Side-chain substitutions in a nanobody against a Flavobacterium intein

Target, an intein from Flavobacterium: MDSTIKRNAKHTMKQLLYLFTILFFNQLYSQTVVVQTIYKSIPPQEFSLEKNDFIFDTKEGTLLKKNTQDNIENKYYIEFKKEFYDENNNFYFVEYKTDFKKHNQNSGKKSDIGIFSIMYDKKDGTVLTVVLNFLEADSPALYLTEKGEESPKVKSLFE

Starting nanobody (VHH), numbered sequentially along the chain: QVQLQESGGGTVQPGGSLKLSCSAAPELISKVNEMGWFRQAPGQEREFVAGIDTDDGDAYYADSVKGRFTISRDNAMNAVYLQMNSVKAEDTAVYYCAANGGFRGTRLARFYDYWGQGTQVTVSS

This is the structural model for those sequences.
């Protein structure tokens, strides 16, 4: 195999990675993200079992939290706030905040106003936590996925 | 290297006012999403006082200081201020500036990655 064939394969791999990155960002802005969590804590409380589905629907501008054990649902009206990297811990964050217009139009409670975050492992894009940080609360509500619970680094961050 | 530096501490009479300042290194400002003030009295745990979102300037306060203290920021000076009005004896503490590069709106000290050295505030009649 000559060097031309190896160079072409390397170039094609870079193009595929670039396209994957573009498609991933398009998915985040135009798609529904579903996160399944298994543990909850409101610090300084220890993590305890609570299974929830979190459904982030950026088209409708909603976050639906469904407790899958008792089927109780909570709905929040959200808009995109920011995405960023935490260089200290190698985490990637996507943050939403209360969409005040939709919140008020739907007679939303002041206690439901907040910042709502998804934390990803930067290495492989797996979701580690969902964080609901309500403006009126003293402490965030922290929700771990199975992958988040398996990471000692993630658990030490919240203990 | 000092990334956060508090100033403005001192002695103040009950009912008086004092303004604390925190300057942040420019390198730090690009890494953080939230800055805040914590305080610690002797024999007590460090407690949240006030925080501010570095993007939009939304401020958060502990119940014990609402209506008396105001947090603000000056983007041009890379500085955060704590205006303390109507001070009480229970406000006596070492006041710490802190900064957080993770998720926002938190009032828990464990989520703040960067800390200043502290400045003493004493409320004395």
């Amino acid at each position: 195999m000559d060097s031309t064939i190896k160079r072409n394969a390397k170039h094609t791999m870079k193009q595929l990675l670039y396209l994957f990155t573009i498609l991933f960002f398009n998915q985040l802005y135009s798609q529904t993200v579903v996160v399944q969590t298994i543990y909850k804590s409101i610090p300084p409380q220890e993590f305890s079992l609570e299974k929830n589905d979190f459904i982030f629907d950026t088209k409708e501008g909603t976050l639906l939290k469904k407790n899958t054990q008792d089927n109780i649902e909570n709905k929040y009206y959200i808009e995109f706030k920011k995405e960023f990297y935490d260089e200290n811990n190698n985490f990637y964050f996507v943050e939403y905040k209360t969409d005040f217009k939709k919140h008020n139009q739907n007679s939303g409670k002041k206690s439901d106003i907040g910042i709502f975050s998804i934390m990803y492992d930067k290495k492989d894009g797996t979701v580690l936590t969902v964080v609901l940080n309500f403006l009126e609360a003293d402490s965030p509500a922290l929700y771990l996925t199975e992958k988040g619970e398996e990471s000692p680094k993630v658990k030490s961050l919240f203990e | 290297q000092v990334q956060l530096q508090e100033s403005g501490g001192g002695t103040v009479q009950p009912g008086g006012s004092l303004k604390l300042s925190c300057s942040a290194a420019p390198e730090l400002i690009s890494k953080v999403n939230e800055m805040g003030w914590f305080r610690q009295a002797p024999g007590q745990e460090r407690e949240f006082v006030a925080g501010i979102d570095t993007d939009d300037g939304d401020a958060y306060y502990a119940d014990s200081v609402k209506g008396r203290f105001t947090i603000s920021r000056d983007n041009a000076m890379n500085a955060v201020y704590l205006q303390m009005n109507s001070v009480k004896a229970e406000d006596t503490a070492v006041y710490y500036c802190a900064a957080n590069g993770g998720f926002r709106g938190t009032r828990l000290a464990r989520f703040y990655d960067y800390w200043g050295q502290g400045t003493q505030v004493t409320v004395s009649s």

All structures and binding outcomes here were computed rather than measured.

Mutant 1. Y60R was assessed in the binder's CDR2, and the mutant was predicted to perform like the starting design, which remained the incumbent. Y60 had rested against target L135, whereas arginine only grazed it, and binder R107 lost its hydrogen bonds to the backbone of target L135 and A137. The contacts did not explain why these losses carried no evident cost.

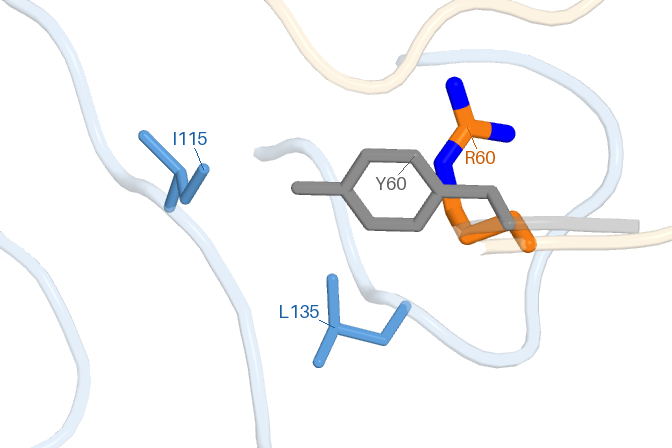
Y60R beside target I115 and L135, with the old side chain in gray, the new one in orange and target residues in blue. These views use one predicted model apiece and draw its polar contacts as dashes; the description keeps to bonds found in a majority of the models.

Mutant 2. Upon G102T in CDR3, the complex was predicted to form less readily. Glycine had lightly brushed target F84, D86 and F93. Threonine hydrogen-bonded to target D86 and N89 and leaned on L157, but binder R107 lost its bond to the target A137 backbone, and binder R110 its packing against target E159. The added side chain may have shifted the loop at its neighbours' expense.

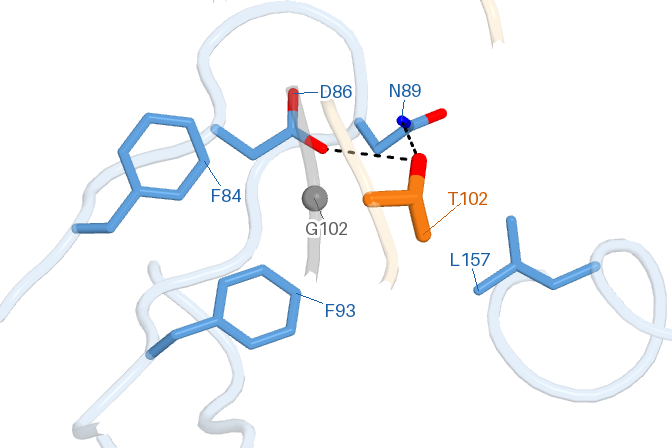
G102T with target F84, D86, N89, F93 and L157.

Mutant 3. The D55Y mutant, in CDR2, was expected to lose affinity. A salt bridge to target K82 gave way to simple packing against that lysine, which suggested that an opposite charge was worth more there than an aromatic surface.

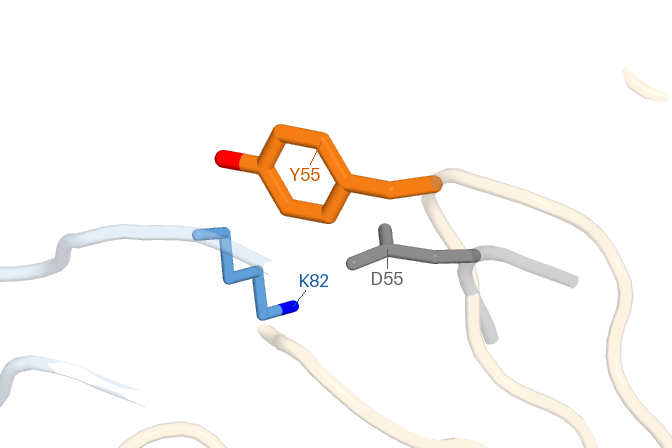
D55Y beside target K82.

Mutant 4. The predicted binding outcome for R110I in CDR3, compared with the incumbent, was a large loss. Arginine had lain against F158 and E159 at the target's C-terminus and hydrogen-bonded to their backbone. Isoleucine's short, branched side chain could not donate such bonds, a plausible cause, although the mutant could not be placed reliably on the target.

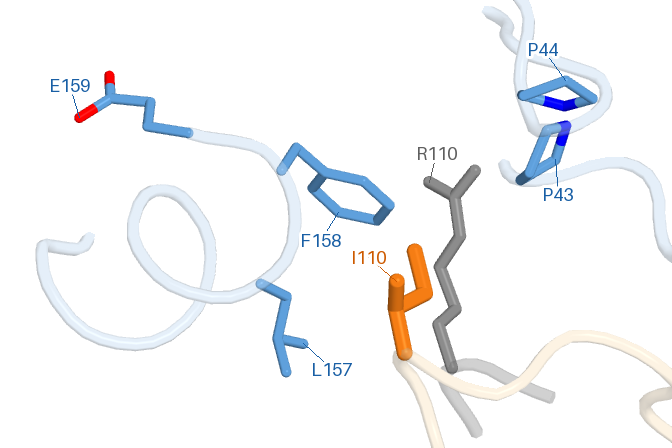
R110I with target P43, P44, L157, F158 and E159.

Mutant 5. With R107T in CDR3, modelled affinity decreased sharply relative to the incumbent. Arginine had hydrogen-bonded to the backbone of target L135 and A137 and had packed against D138 in a salt bridge. No dependable model of the new complex emerged, but threonine presumably lacked the reach and charge to hold this target loop.

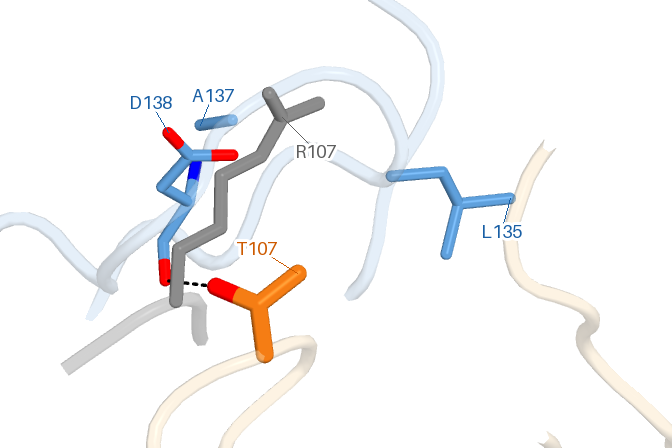
R107T with target L135, A137 and D138.

Mutant 6. K31I was assessed in CDR1, and the binder was predicted to perform like the incumbent, so K31 stayed. Lysine had only skimmed target E87, and isoleucine found no lasting partner, as might be expected at the rim of an interface. Elsewhere, binder F103 gained packing against target P140, while binder D55 gained a salt bridge to target K81 but approached the like-charged E95.

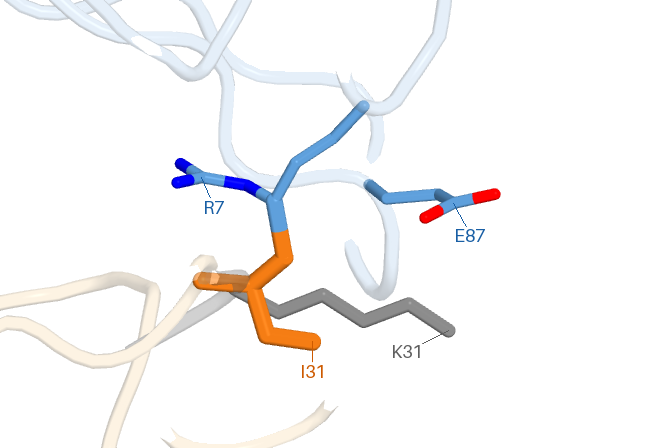
K31I with target R7 and E87.

Mutant 7. Upon R104T in CDR3, the complex was predicted to form more readily, and this mutant became the incumbent. Arginine had made a salt bridge to target E95, but had also held its positive charge near target K81 and K82. Threonine kept the packing against E95 and the backbone hydrogen bond to target N133, and now hydrogen-bonded to E95 through both backbone and side chain. Binder F103 gained contact with target P140, while binder Y60 came away from target L135. A small, neutral hydroxyl side chain probably satisfied the glutamate without repelling the lysines.

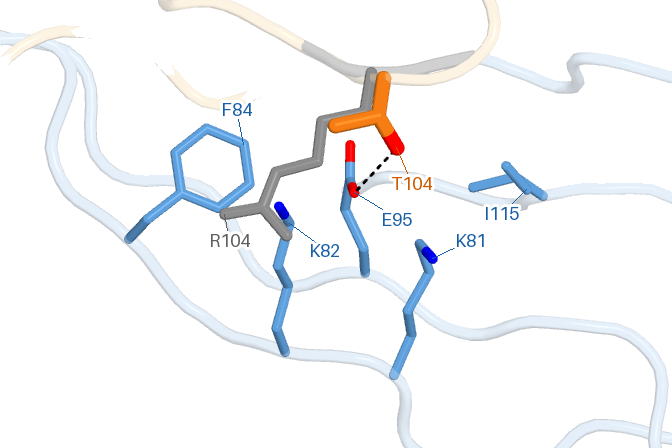
R104T, with the old binder laid onto the new pose, among target K81, K82, F84, E95 and I115.

Mutant 8. The R107S mutant was expected to lose affinity against the new incumbent. In that incumbent, R107 hydrogen-bonded to the backbone of target L135; serine bonded to the backbone of D138 instead. Binder Y60 gained packing against target I115 and L135 without making up the difference. As with threonine, a short, neutral side chain seemed a poor replacement here.

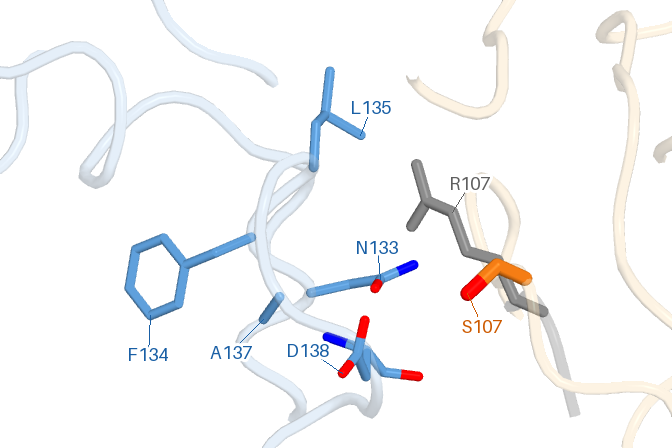
R107S with target N133, F134, L135, A137 and D138.

Mutant 9. The computed binding outcome for G101N in CDR3 was a wash, and the incumbent stood. Glycine had made only glancing contact with target F84 and D86, and asparagine extended this, just as faintly, to N88 and F93. Binder D53 also came to lie against target K82. There appeared to be room for a side chain, but little for this one to grip.

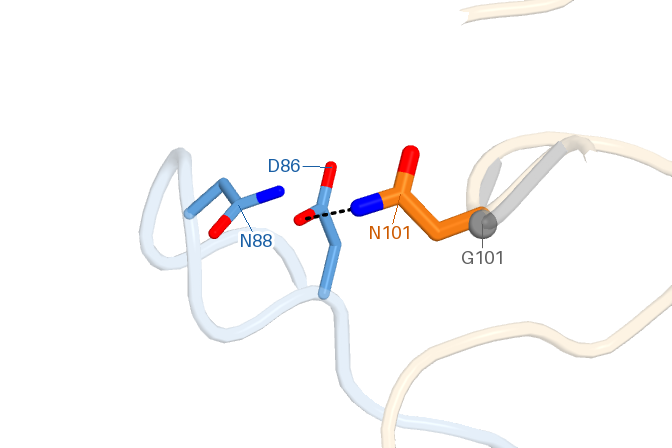
G101N with target D86 and N88.

Mutant 10. With D53E in CDR2, predicted affinity about matched that of the incumbent, so D53 was retained. Either acid formed salt bridges with target K81 and K82, suggesting that charge mattered more than length to these flexible partners. Binder Y60 gained contact with target I115, and binder T104 shifted its packing from target E95 to K81.

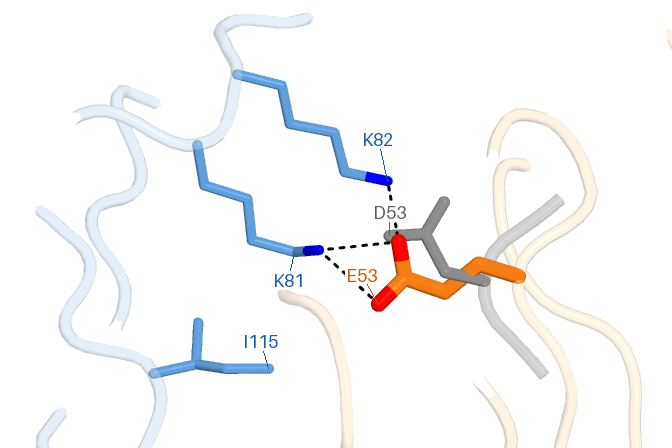
D53E with target K81, K82 and I115.

Mutant 11. F103I was assessed in CDR3, and the binder was predicted to underperform the incumbent. Phenylalanine had spanned a hydrophobic patch of target F93, V131, P140 and L142, whereas isoleucine reached only F93 and V131. Target P140 also lost binder L108 but gained binder F111, and binder Y60 settled against target I115 and L135. The patch apparently needed the breadth of the ring as well as its hydrophobicity.

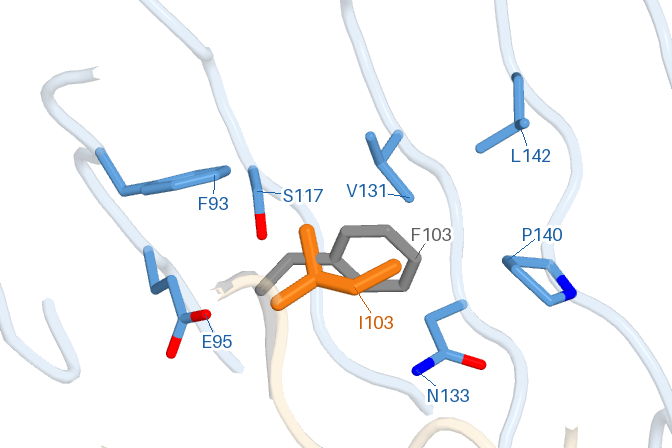
F103I among target residues including F93, V131, P140 and L142.

Mutant 12. Upon R107F, the complex was predicted to form less readily. The ring lay against target L135 and D138, but arginine's hydrogen bond to the L135 backbone was gone. Binder R110 also stopped packing against target F158, although binder Y60 gained a hydrogen bond to target K81 and contact with I115 and L135. Bulk did not seem able to replace a charged hydrogen-bond donor.

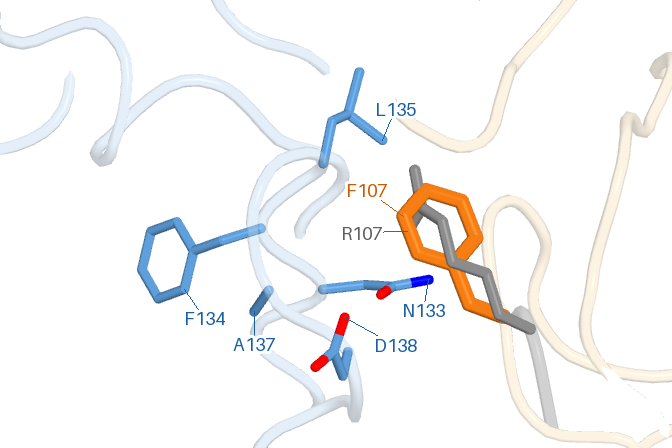
R107F with target N133, F134, L135, A137 and D138.

Mutant 13. The F111Y mutant, in CDR3, was expected to keep about the incumbent's affinity, and was not carried forward. Phenylalanine had rested on target F158; tyrosine rested on L157 and hydrogen-bonded to its backbone. Either ring appeared to suit this helix, with no clear profit from the hydroxyl.

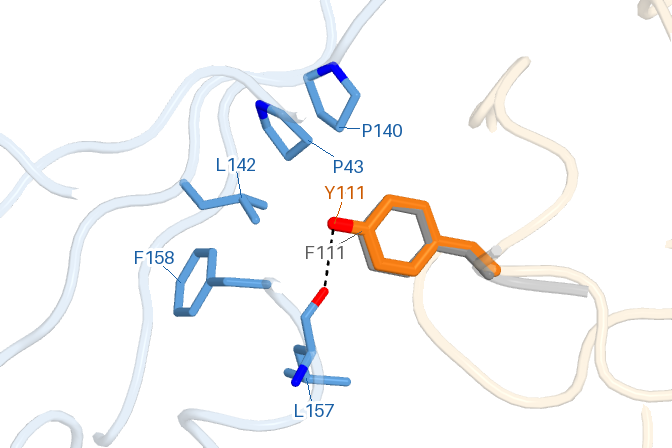
F111Y with target P43, P140, L142, L157 and F158.

Mutant 14. The predicted binding outcome for R110Y, compared with the incumbent, was a loss. Tyrosine preserved the packing against target F158 and E159 and the hydrogen bonds to their backbone, and extended both to L157. Binder Y60 also gained contact with target I115 and L135, so the contacts alone did not explain the result. Both tyrosine and isoleucine removed a positive charge, which may have mattered beside the target's acidic C-terminus.

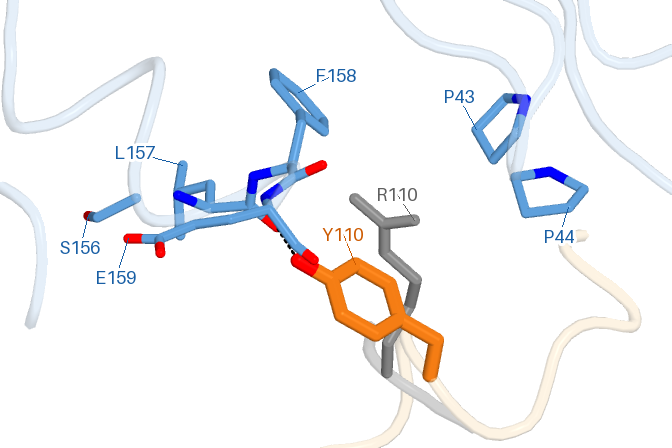
R110Y with target P43, P44, S156, L157, F158 and E159.

Mutant 15. With F111P, modelled affinity fell far below that of the incumbent. The ring that had met target F158 was removed, and no trustworthy binding pose was found. Since tyrosine had been tolerated, likely causes were the loss of aromatic packing and proline's restriction of the CDR3 backbone.

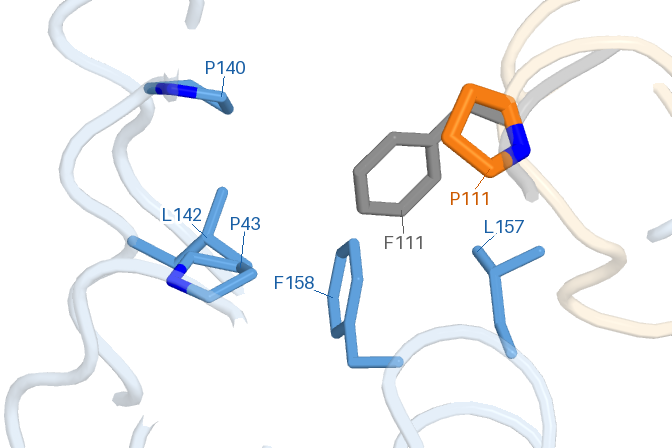
F111P, laid onto the earlier design's pose, with target P43, P140, L142, L157 and F158.

Mutant 16. T104Q was assessed, and the binder was predicted to underperform the incumbent. Glutamine retained the backbone hydrogen bond to target N133 but lost threonine's hydrogen bonds and packing with target E95. Neutrality was therefore probably only part of threonine's advantage over arginine, with its compact fit against E95 also contributing.

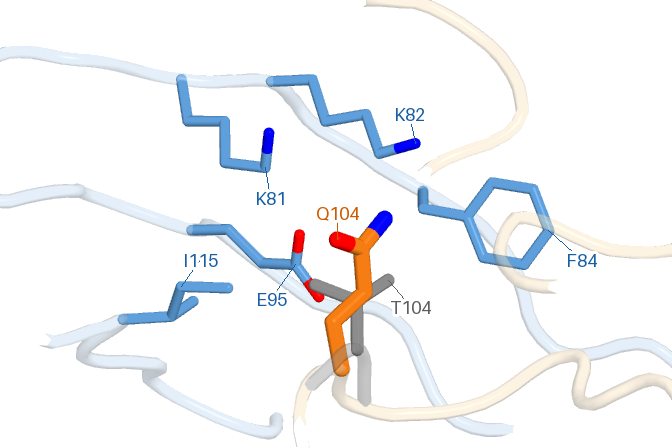
T104Q with target K81, K82, F84, E95 and I115.

Mutant 17. Upon R107K, the complex was predicted to form more readily, and the substitution was kept. The incumbent's arginine had hydrogen-bonded to the backbone of target L135, while lysine engaged that of both L135 and A137. Unlike threonine, serine and phenylalanine, lysine preserved a long, positively charged side chain, and its smaller tip may have fitted the loop better than arginine's flat guanidinium.

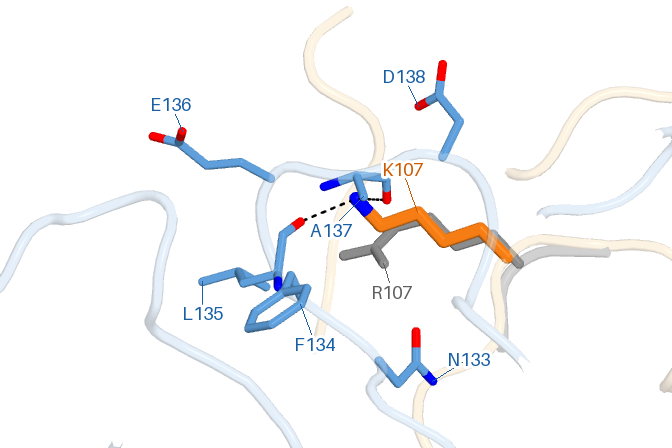
R107K with target N133, F134, L135, E136, A137 and D138.

The best design carried R104T and R107K, and was predicted, with a confidently modelled interface, to bind far better than the start: QVQLQESGGGTVQPGGSLKLSCSAAPELISKVNEMGWFRQAPGQEREFVAGIDTDDGDAYYADSVKGRFTISRDNAMNAVYLQMNSVKAEDTAVYYCAANGGFTGTKLARFYDYWGQGTQVTVSS

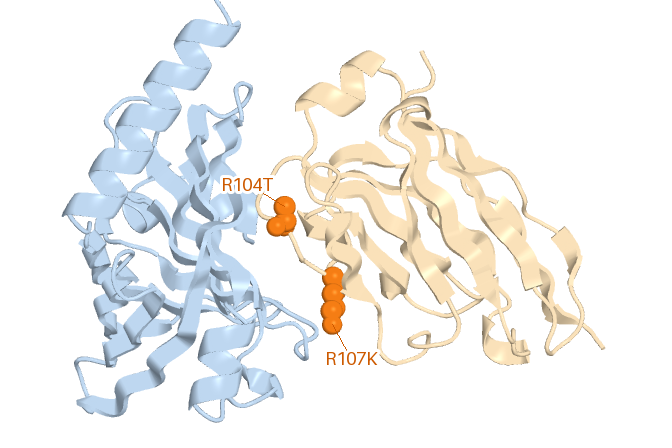
The whole final complex, with the target in pale blue, the binder in pale orange and the side chains changed by R104T and R107K as orange spheres.

For this target, the predictions favored an interface carried mainly by CDR3. They preferred a broad aromatic ring at binder position 103, over the hydrophobic patch around target F93, V131 and P140, and a small hydroxyl side chain at 104, against target E95. Binder positions 107 and 110 did best with long, positive side chains: lysine for the backbone of target L135 and A137, and arginine for target F158 and E159, respectively. Binder position 111 accepted phenylalanine or tyrosine. In CDR2, acids at 53 and 55 complemented target K81 and K82, with either acid serving at 53. Binder N33, D56, D58, G105 and L108 also made contacts in the final model but were never varied.

The predictions disfavored short or uncharged replacements at binder positions 107 and 110, proline at 111, isoleucine at 103, arginine or glutamine at 104, threonine at 102 and tyrosine in place of the acid at 55. The substitutions tried at 31, 60 and 101 made little predicted difference.